# Shaping a Minibinder for a GHKL Domain-Containing Protein

The target is a GHKL domain-containing protein from Oscillospiraceae; the sequence shown may be one domain of it.

Target sequence: MRRKSIWMSKKACWCHLPVLDAVFSAYFNQAQQQGIRLETKIASLNTLPVEESELAIVLANALENAIHANKDLPPEQKEIRCKMVGAPSVMVEISNPYTTPVTFNDQGLPVSSKEGHGFGVQSIAAFCKKHGAVCQFEAAEGRFCLKLML

Starting binder design: MSRARRIIRRTVRKAIIFRRYFPGITEPISARTLVKFITSPSIIGFGVSREELIELAREFLEEEEEDDEEDRLAREFAEALLRQ

Computed backbone of the complex, before any changes:
Amino acid sequence: MRRKSIWMSKKACWCHLPVLDAVFSAYFNQAQQQGIRLETKIASLNTLPVEESELAIVLANALENAIHANKDLPPEQKEIRCKMVGAPSVMVEISNPYTTPVTFNDQGLPVSSKEGHGFGVQSIAAFCKKHGAVCQFEAAEGRFCLKLML
Amino acid sequence: MSRARRIIRRTVRKAIIFRRYFPGITEPISARTLVKFITSPSIIGFGVSREELIELAREFLEEEEEDDEEDRLAREFAEALLRQ
């Protein structure tokens, strides 16, 4: 998927939904300032089956975790991939490399490493229970991945 | 439609979409694969507990079958779930 509109901007609008766009702008800008390579594909969305602000909090927590996971990596390995589509459902995939082994508890949630990584994971899980959304946290082949479907 | 049928069919539909999108699978997904996925400890969501899902599956299977593919797959899932 390509960005919806580009007219001359280095950091153009990511999303038509303004609260989500603000989240993407803030965290993608922060990632770039930390030398993190971005690979993004964000579809144009018109509506959400949840309050925009609630999804915005989930995305902010996920992106903050992804940025934090990169902090001690060599510069050439720092990366975040973020994909969002609106059909057949609203679906989000956010992934990053990781250095610290990830353990999952019996609730399917990653157990935080010693660096405070993983706060906000409980907030994502609560969001899923509240809205009937489905999510999966995976760690495989050197990448940590959050997959979310509303 | 009954609550049991509605919830079982919705759960199966969401699981199929999730599996096809994230791993990119285009082949039919078996009832056994759906049971493993939906009940996996790594999956958060669907809005019902495993215990409630089992009870709904029992209620659903006592109802008359409907002649559509979604209902048939949901029934296969419910049967497979109860064999666990």

The structures here are computed, and the effect of each sequence change is inferred from how a structure prediction model rates the interface, not measured in a laboratory.

## Helix 1 at position 18

Trial 1 is phenylalanine 18 to leucine. The variant's affinity for the target is estimated to be much lower than that of the best design so far, which here is the starting design. Phe18 sits on the binder's helix 1, where its ring lies against the target's Val134, Gln136, Lys147 and Met149. With leucine, the model does not settle on a trustworthy placement, so the new contacts cannot be read. The likely reason is that leucine is smaller and has no aromatic ring to cover this patch. The starting design stays in place.

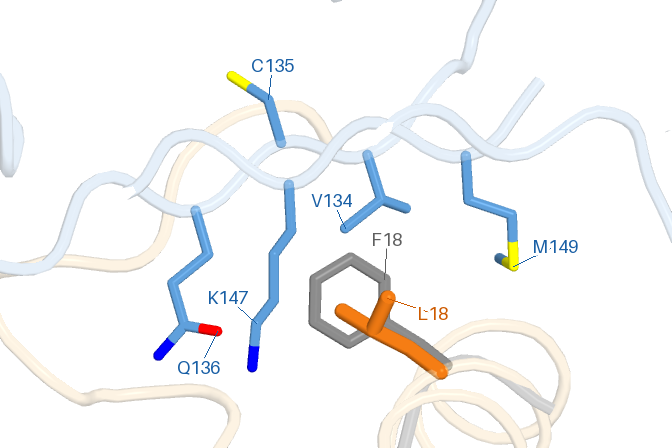
Phenylalanine 18 to leucine, with the old side chain in gray, the new one in orange and the target's Val134, Cys135, Gln136, Lys147 and Met149 in blue. In every panel, a dashed line is a polar contact in that particular model; a bond that most other predictions lack is treated as absent in the text.

Trial 2 is phenylalanine 18 to isoleucine. The complex between the target and this variant is predicted to bind much less tightly than the best design so far. The starting contacts are those of trial 1, and again the model gives no reliable position for the variant. Isoleucine is greasy, but it too lacks a ring and fills less space, which probably leaves the patch poorly covered. The substitution is not kept.

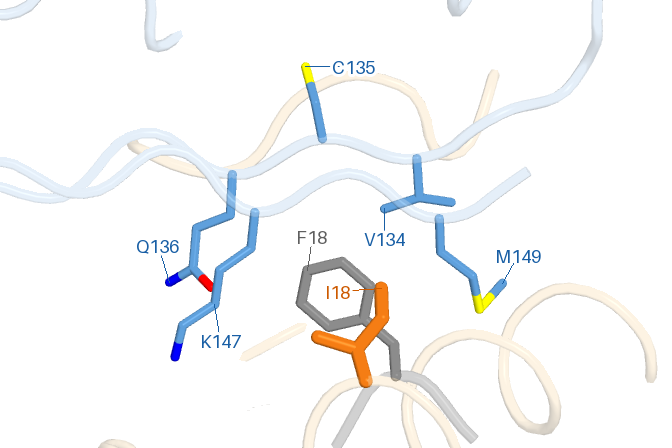
Phenylalanine 18 to isoleucine, beside the target's Val134, Cys135, Gln136, Lys147 and Met149.

## The binding loop and its neighbors on helix 1

Trial 3 is glycine 45 to tyrosine. The predicted verdict for binding is neutral: about the same as the best design so far. Gly45 is in the binder's loop and makes only slight contact with the target's Ala133 and Val134. Tyr45 reaches the target's Ala125, Cys128, Lys129 and Cys135. Meanwhile, the binder's Phe22 loses its contact with the target's Val92, and the binder's Ile44 loses its contact with Cys135. The gains and losses may roughly cancel. The starting design remains the best.

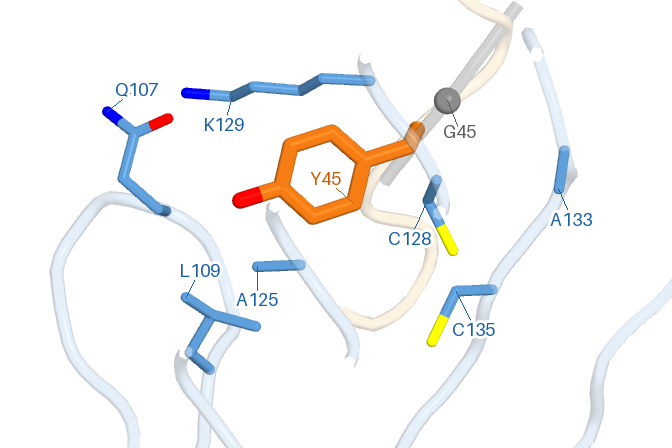
Glycine 45 to tyrosine, near the target's Gln107, Leu109, Ala125, Cys128, Lys129, Ala133 and Cys135.

Trial 4 is tyrosine 21 to methionine. Binding to the target is what the model examines, and the predicted result is a loss relative to the best design so far. Tyr21, on helix 1, lies against the target's Lys83, Val85 and Met91. Met21 keeps Met91 and picks up Pro88, but gives up Lys83 and Val85. Phe22 and Ile44 also lose their contacts with Val92 and Cys135. Methionine is greasy but has neither ring nor hydroxyl, so it may be a poorer match for this mix of polar and nonpolar neighbors. Tyrosine stays.

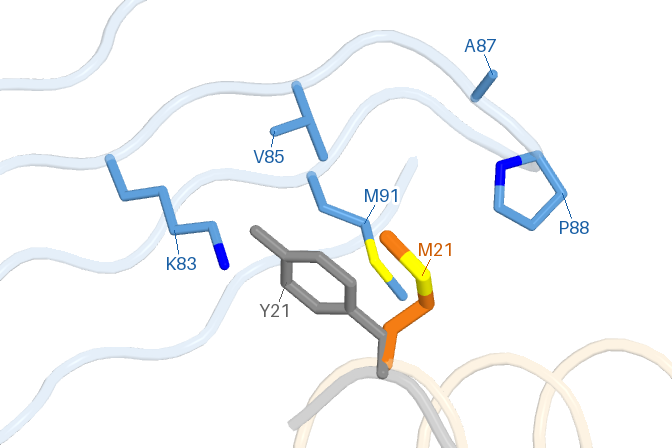
Tyrosine 21 to methionine, facing the target's Lys83, Val85, Ala87, Pro88 and Met91.

Trial 5 is tyrosine 21 to aspartate. With aspartate in place, the binder is predicted to fall far short of the best design so far. The tyrosine contacts are again Lys83, Val85 and Met91 on the target, and the model offers no dependable placement for the variant. Aspartate's negative charge might seem suited to Lys83, but it is small and ringless, and probably a poor partner for Val85 and Met91. Tyrosine stays.

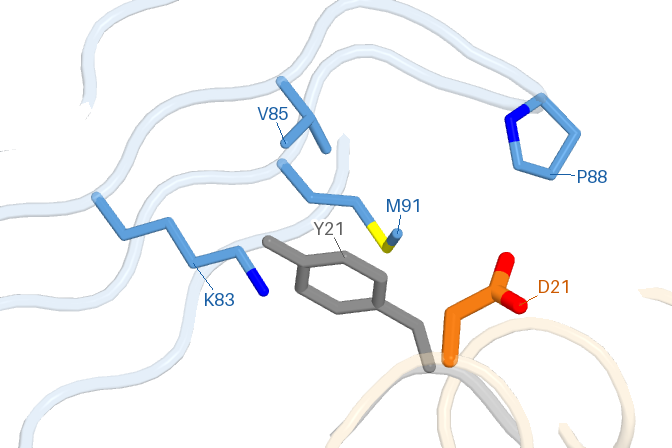
Tyrosine 21 to aspartate, facing the target's Lys83, Val85, Pro88 and Met91.

Trial 6 is phenylalanine 46 to tyrosine. The variant's affinity for the target is estimated to be close to that of the best design so far. Phe46 is in the loop, against the target's Val134. Tyr46 keeps that contact, and its backbone now hydrogen-bonds with the backbone of the target's Ala133. The added hydroxyl is not what makes this bond. Both side chains carry a similar ring, which may be why so little changes. The substitution is not carried forward.

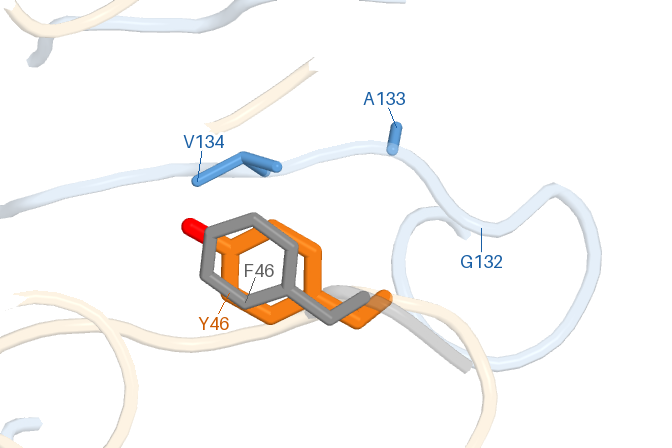
Phenylalanine 46 to tyrosine, next to the target's Gly132, Ala133 and Val134.

Trial 7 is lysine 14 to tryptophan. The complex between the target and this variant is predicted to bind much less tightly than the best design so far. Lys14, on helix 1, uses its side chain to hydrogen-bond to the backbone of the target's Gly132, and it also touches Met149. No confident arrangement emerges for Trp14. Tryptophan is bulky and uncharged, so it probably cannot stand in for lysine's slim, charged chain. Lysine stays.

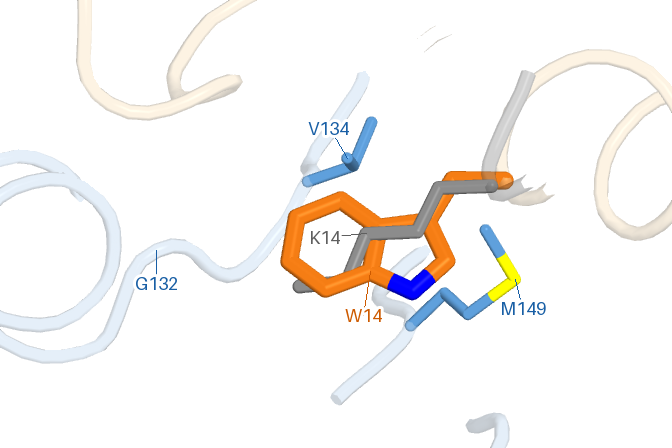
Lysine 14 to tryptophan, near the target's Gly132, Val134 and Met149.

## Positions 18 and 22 on helix 1

Trial 8 is phenylalanine 18 to valine. The predicted verdict is strongly destabilizing for binding, compared with the best design so far. Phe18 still covers the target's Val134, Gln136, Lys147 and Met149, while the pose for Val18 is too uncertain to interpret. Valine is smaller still than leucine or isoleucine and likewise has no ring, which likely costs coverage of this patch. Phenylalanine stays.

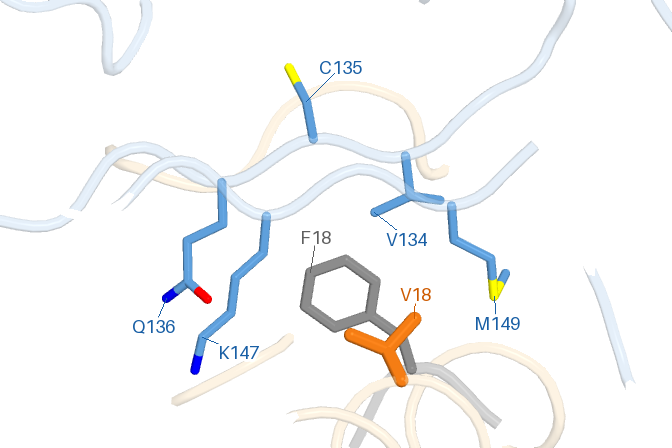
Phenylalanine 18 to valine, beside the target's Val134, Cys135, Gln136, Lys147 and Met149.

Trial 9 is phenylalanine 22 to valine. Binding to the target is again what is examined, and the predicted result is a large loss relative to the best design so far. Phe22 lies one helical turn beyond position 18 and touches the target's Val92, Glu93, Lys147 and Leu148. The variant has no placement firm enough to read. A small side chain without a ring probably cannot span these neighbors. Phenylalanine stays.

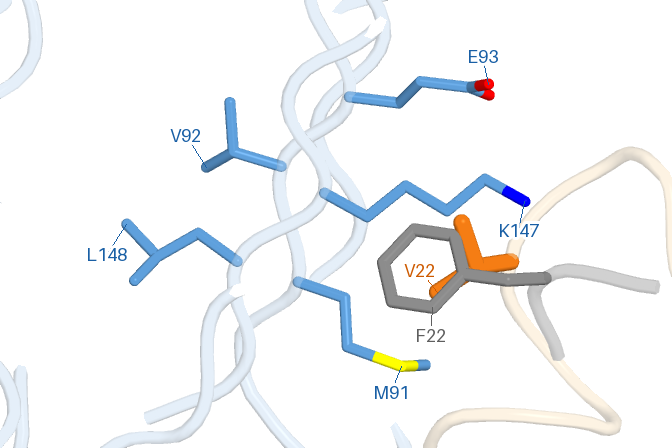
Phenylalanine 22 to valine, near the target's Met91, Val92, Glu93, Lys147 and Leu148.

Trial 10 is phenylalanine 22 to arginine. With arginine in place, the binder is predicted to underperform the best design so far by a wide margin. The same four target residues surround Phe22, and the variant's pose is once more unreliable. Arginine is long enough to reach them, and Glu93 could attract its charge, but it trades a greasy ring for a charged group close to the positive Lys147, a likely penalty. Phenylalanine stays.

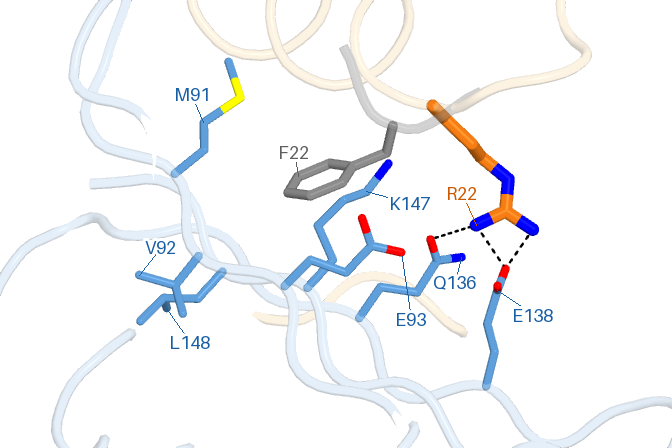
Phenylalanine 22 to arginine, near the target's Met91, Val92, Glu93, Gln136, Glu138, Lys147 and Leu148.

Trial 11 is phenylalanine 18 to tryptophan. The variant's affinity for the target is estimated to be much higher than that of the best design so far. Trp18 keeps all of phenylalanine's contacts, with Val134, Gln136, Lys147 and Met149, and adds Cys135 and Leu148 on the target. Tryptophan stays aromatic while offering a larger surface, which probably explains the gain. This variant becomes the best design so far, and Trp18 is carried forward.

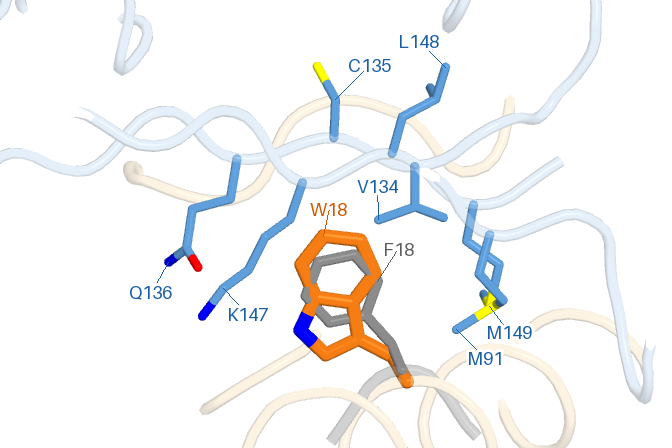
Phenylalanine 18 to tryptophan, beside the target's Met91, Val134, Cys135, Gln136, Lys147, Leu148 and Met149.

## Loop residues 42 and 44, helix residues 21 and 22

Trial 12 is isoleucine 44 to phenylalanine. The complex between the target and this variant is predicted to bind much less tightly than the best design so far. Ile44, in the loop, touches the target's Leu109, Ala125, Cys135 and Phe137, and its backbone hydrogen-bonds with that of Cys135. Phe44 keeps the backbone bond, Ala125 and Cys135, but exchanges Leu109 and Phe137 for Gln107 and Cys128. The backbone bond between the binder's Phe46 and the target's Ala133 also disappears. The larger ring may not fit where isoleucine does. Isoleucine stays.

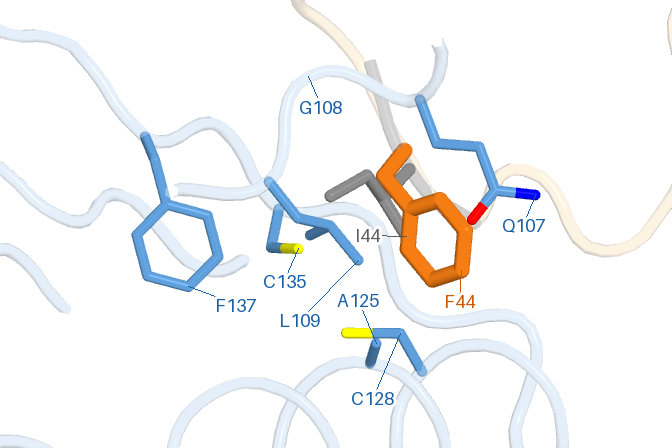
Isoleucine 44 to phenylalanine, among the target's Gln107, Gly108, Leu109, Ala125, Cys128, Cys135 and Phe137.

Trial 13 is tyrosine 21 to isoleucine. The predicted verdict is strongly destabilizing for binding, compared with the best design so far. In that design, Tyr21 touches the target's Val85 and Met91; for Ile21 the model finds no position worth trusting. Isoleucine is greasy enough for those two neighbors, but it lacks tyrosine's ring and hydroxyl, which is the likely cost. Tyrosine stays.

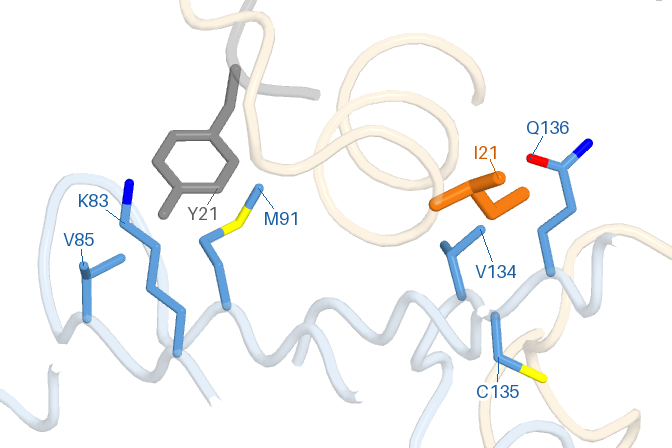
Tyrosine 21 to isoleucine, with the variant laid onto the earlier design's pose, near the target's Lys83, Val85, Met91, Val134, Cys135 and Gln136.

Trial 14 is phenylalanine 22 to isoleucine. Binding to the target is what is examined, and the predicted result is a large loss relative to the best design so far. Phe22 now touches the target's Met91, Glu93 and Lys147, whereas Ile22 holds no lasting contact with the target. The binder's Ile17 also loses Met91, and the backbone bond between Phe46 and Ala133 is gone. Isoleucine, shorter and ringless, probably cannot reach across as phenylalanine does. Phenylalanine stays.

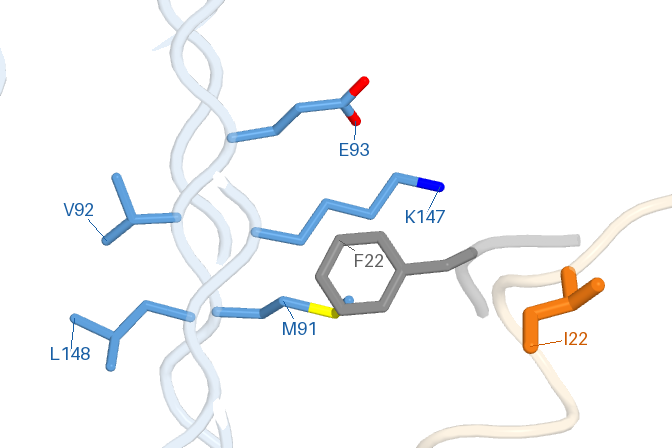
Phenylalanine 22 to isoleucine, near the target's Met91, Val92, Glu93, Lys147 and Leu148.

Trial 15 is serine 42 to asparagine. With asparagine in place, the binder is predicted to underperform the best design so far. Ser42, in the loop, hydrogen-bonds to the target's Gln136. Asn42 has only faint contact with Cys135, Gln136 and Phe137, and the bond between Phe46 and Ala133 is lost as well. Asparagine is also polar, so its larger size may be what disturbs the small serine's arrangement. Serine stays.

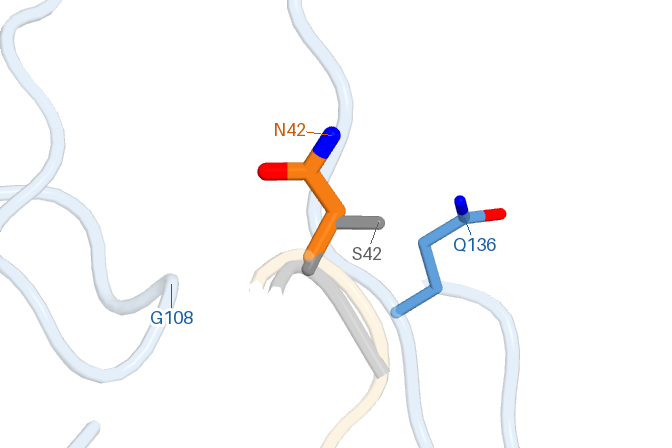
Serine 42 to asparagine, near the target's Gly108 and Gln136.

## Outlying helix positions and loop residue 42

Trial 16 is threonine 11 to valine. The variant's affinity for the target is estimated to be higher than that of the best design so far. Position 11 is on helix 1 and has no steady contact with the target before or after, so the contacts do not explain the gain. Valine replaces a hydroxyl with a methyl group, and any benefit may arise within the binder itself. Val11 is carried forward together with Trp18.

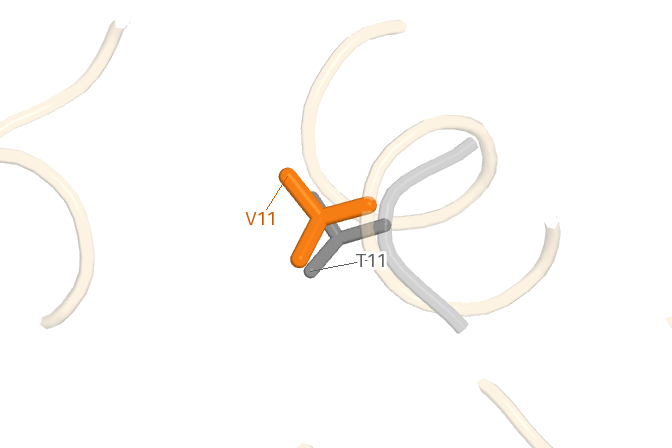
Threonine 11 to valine, with no target residue close enough to be drawn.

Trial 17 is serine 42 to arginine. The complex between the target and this variant is predicted to bind less tightly than the best design so far. Arg42 replaces the bond to Gln136 with a side-chain hydrogen bond to the backbone of the target's Phe137, and touches Phe104. The binder's Pro41 gains a backbone bond with Gly108, while Ile44 loses its contact with that residue. Despite the new contacts, arginine's bulk and charge may suit this spot less well than compact serine. Serine stays.

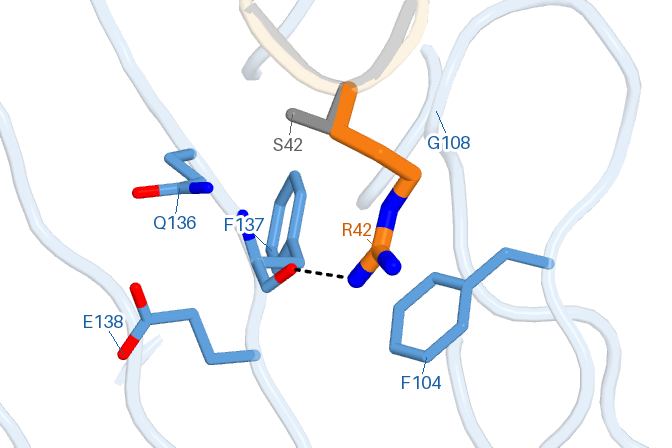
Serine 42 to arginine, near the target's Phe104, Gly108, Gln136, Phe137 and Glu138.

Trial 18 is isoleucine 16 to threonine. The predicted verdict is destabilizing for binding, compared with the best design so far. Position 16 is on helix 1 but has no steady target contact with either residue, so the interface offers no explanation. Threonine is more polar, which might weaken packing inside the binder. Isoleucine stays.

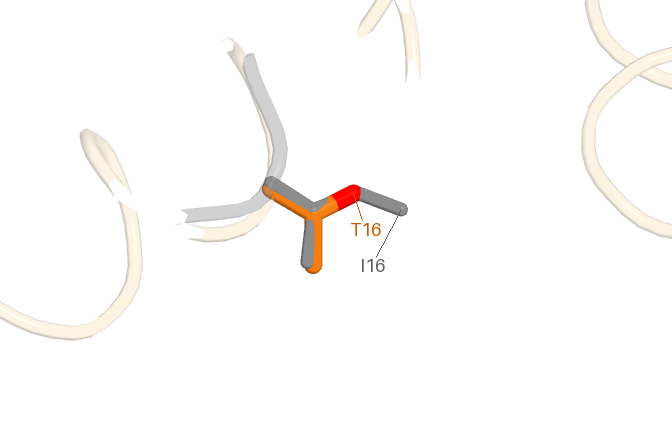
Isoleucine 16 to threonine, with no target residue close enough to be drawn.

Trial 19 is arginine 32 to glutamate. Binding to the target is examined once more, and the predicted result is a loss relative to the best design so far. Position 32 is on helix 2, without steady target contact before or after, so contacts again leave the result unexplained. The substitution reverses a charge, which could disturb the binder's own interactions. Arginine stays.

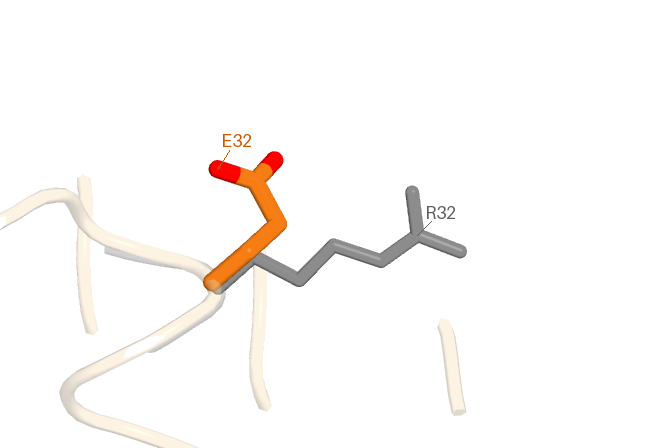
Arginine 32 to glutamate, with no target residue close enough to be drawn.

The best design overall is therefore the starting design with two substitutions, phenylalanine 18 to tryptophan and threonine 11 to valine. It is predicted to bind far more tightly than the starting design.

Final binder design: MSRARRIIRRVVRKAIIWRRYFPGITEPISARTLVKFITSPSIIGFGVSREELIELAREFLEEEEEDDEEDRLAREFAEALLRQ

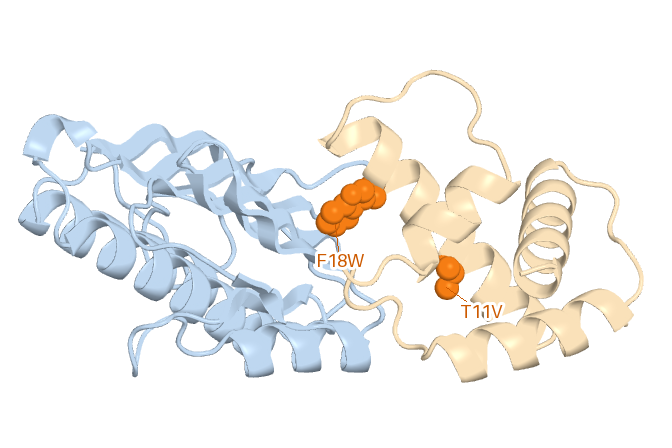
The whole final complex, with the target in pale blue, the binder in pale orange and the side chains that differ from the start as orange spheres.

## What this target wants from a binder

The predictions favor a row of aromatic side chains on helix 1. Position 18 wants a large ring: tryptophan is preferred to phenylalanine, and leucine, isoleucine and valine are all much worse. Position 22 wants phenylalanine, since valine, isoleucine and arginine each cost a great deal. Position 21 wants tyrosine, which in the final model hydrogen-bonds to the target's Lys83 while touching Val85 and Met91. Methionine is less harmful there than aspartate or isoleucine, but still a loss.

At position 14, the predictions favor lysine, which bonds to the backbone of Gly132, over bulky tryptophan, the only alternative tried.

In the loop, small and well-fitted side chains do best. Serine 42, bonded to Gln136, is preferred to asparagine and arginine, even though arginine finds a hydrogen bond of its own. Isoleucine 44 is strongly preferred to phenylalanine, so the liking for rings on helix 1 does not carry over to this spot. Positions 45 and 46 look more tolerant, though each rests on a single tyrosine substitution.

Residues away from the interface matter too. Valine at position 11 is predicted to help, while threonine at 16 and glutamate at 32 are predicted to hurt, for reasons the contacts do not show. The broader lesson is to judge a substitution by what it keeps as well as by what it adds: Trp18 extends an existing set of contacts, while Phe44 and Arg42 gain some and give up others.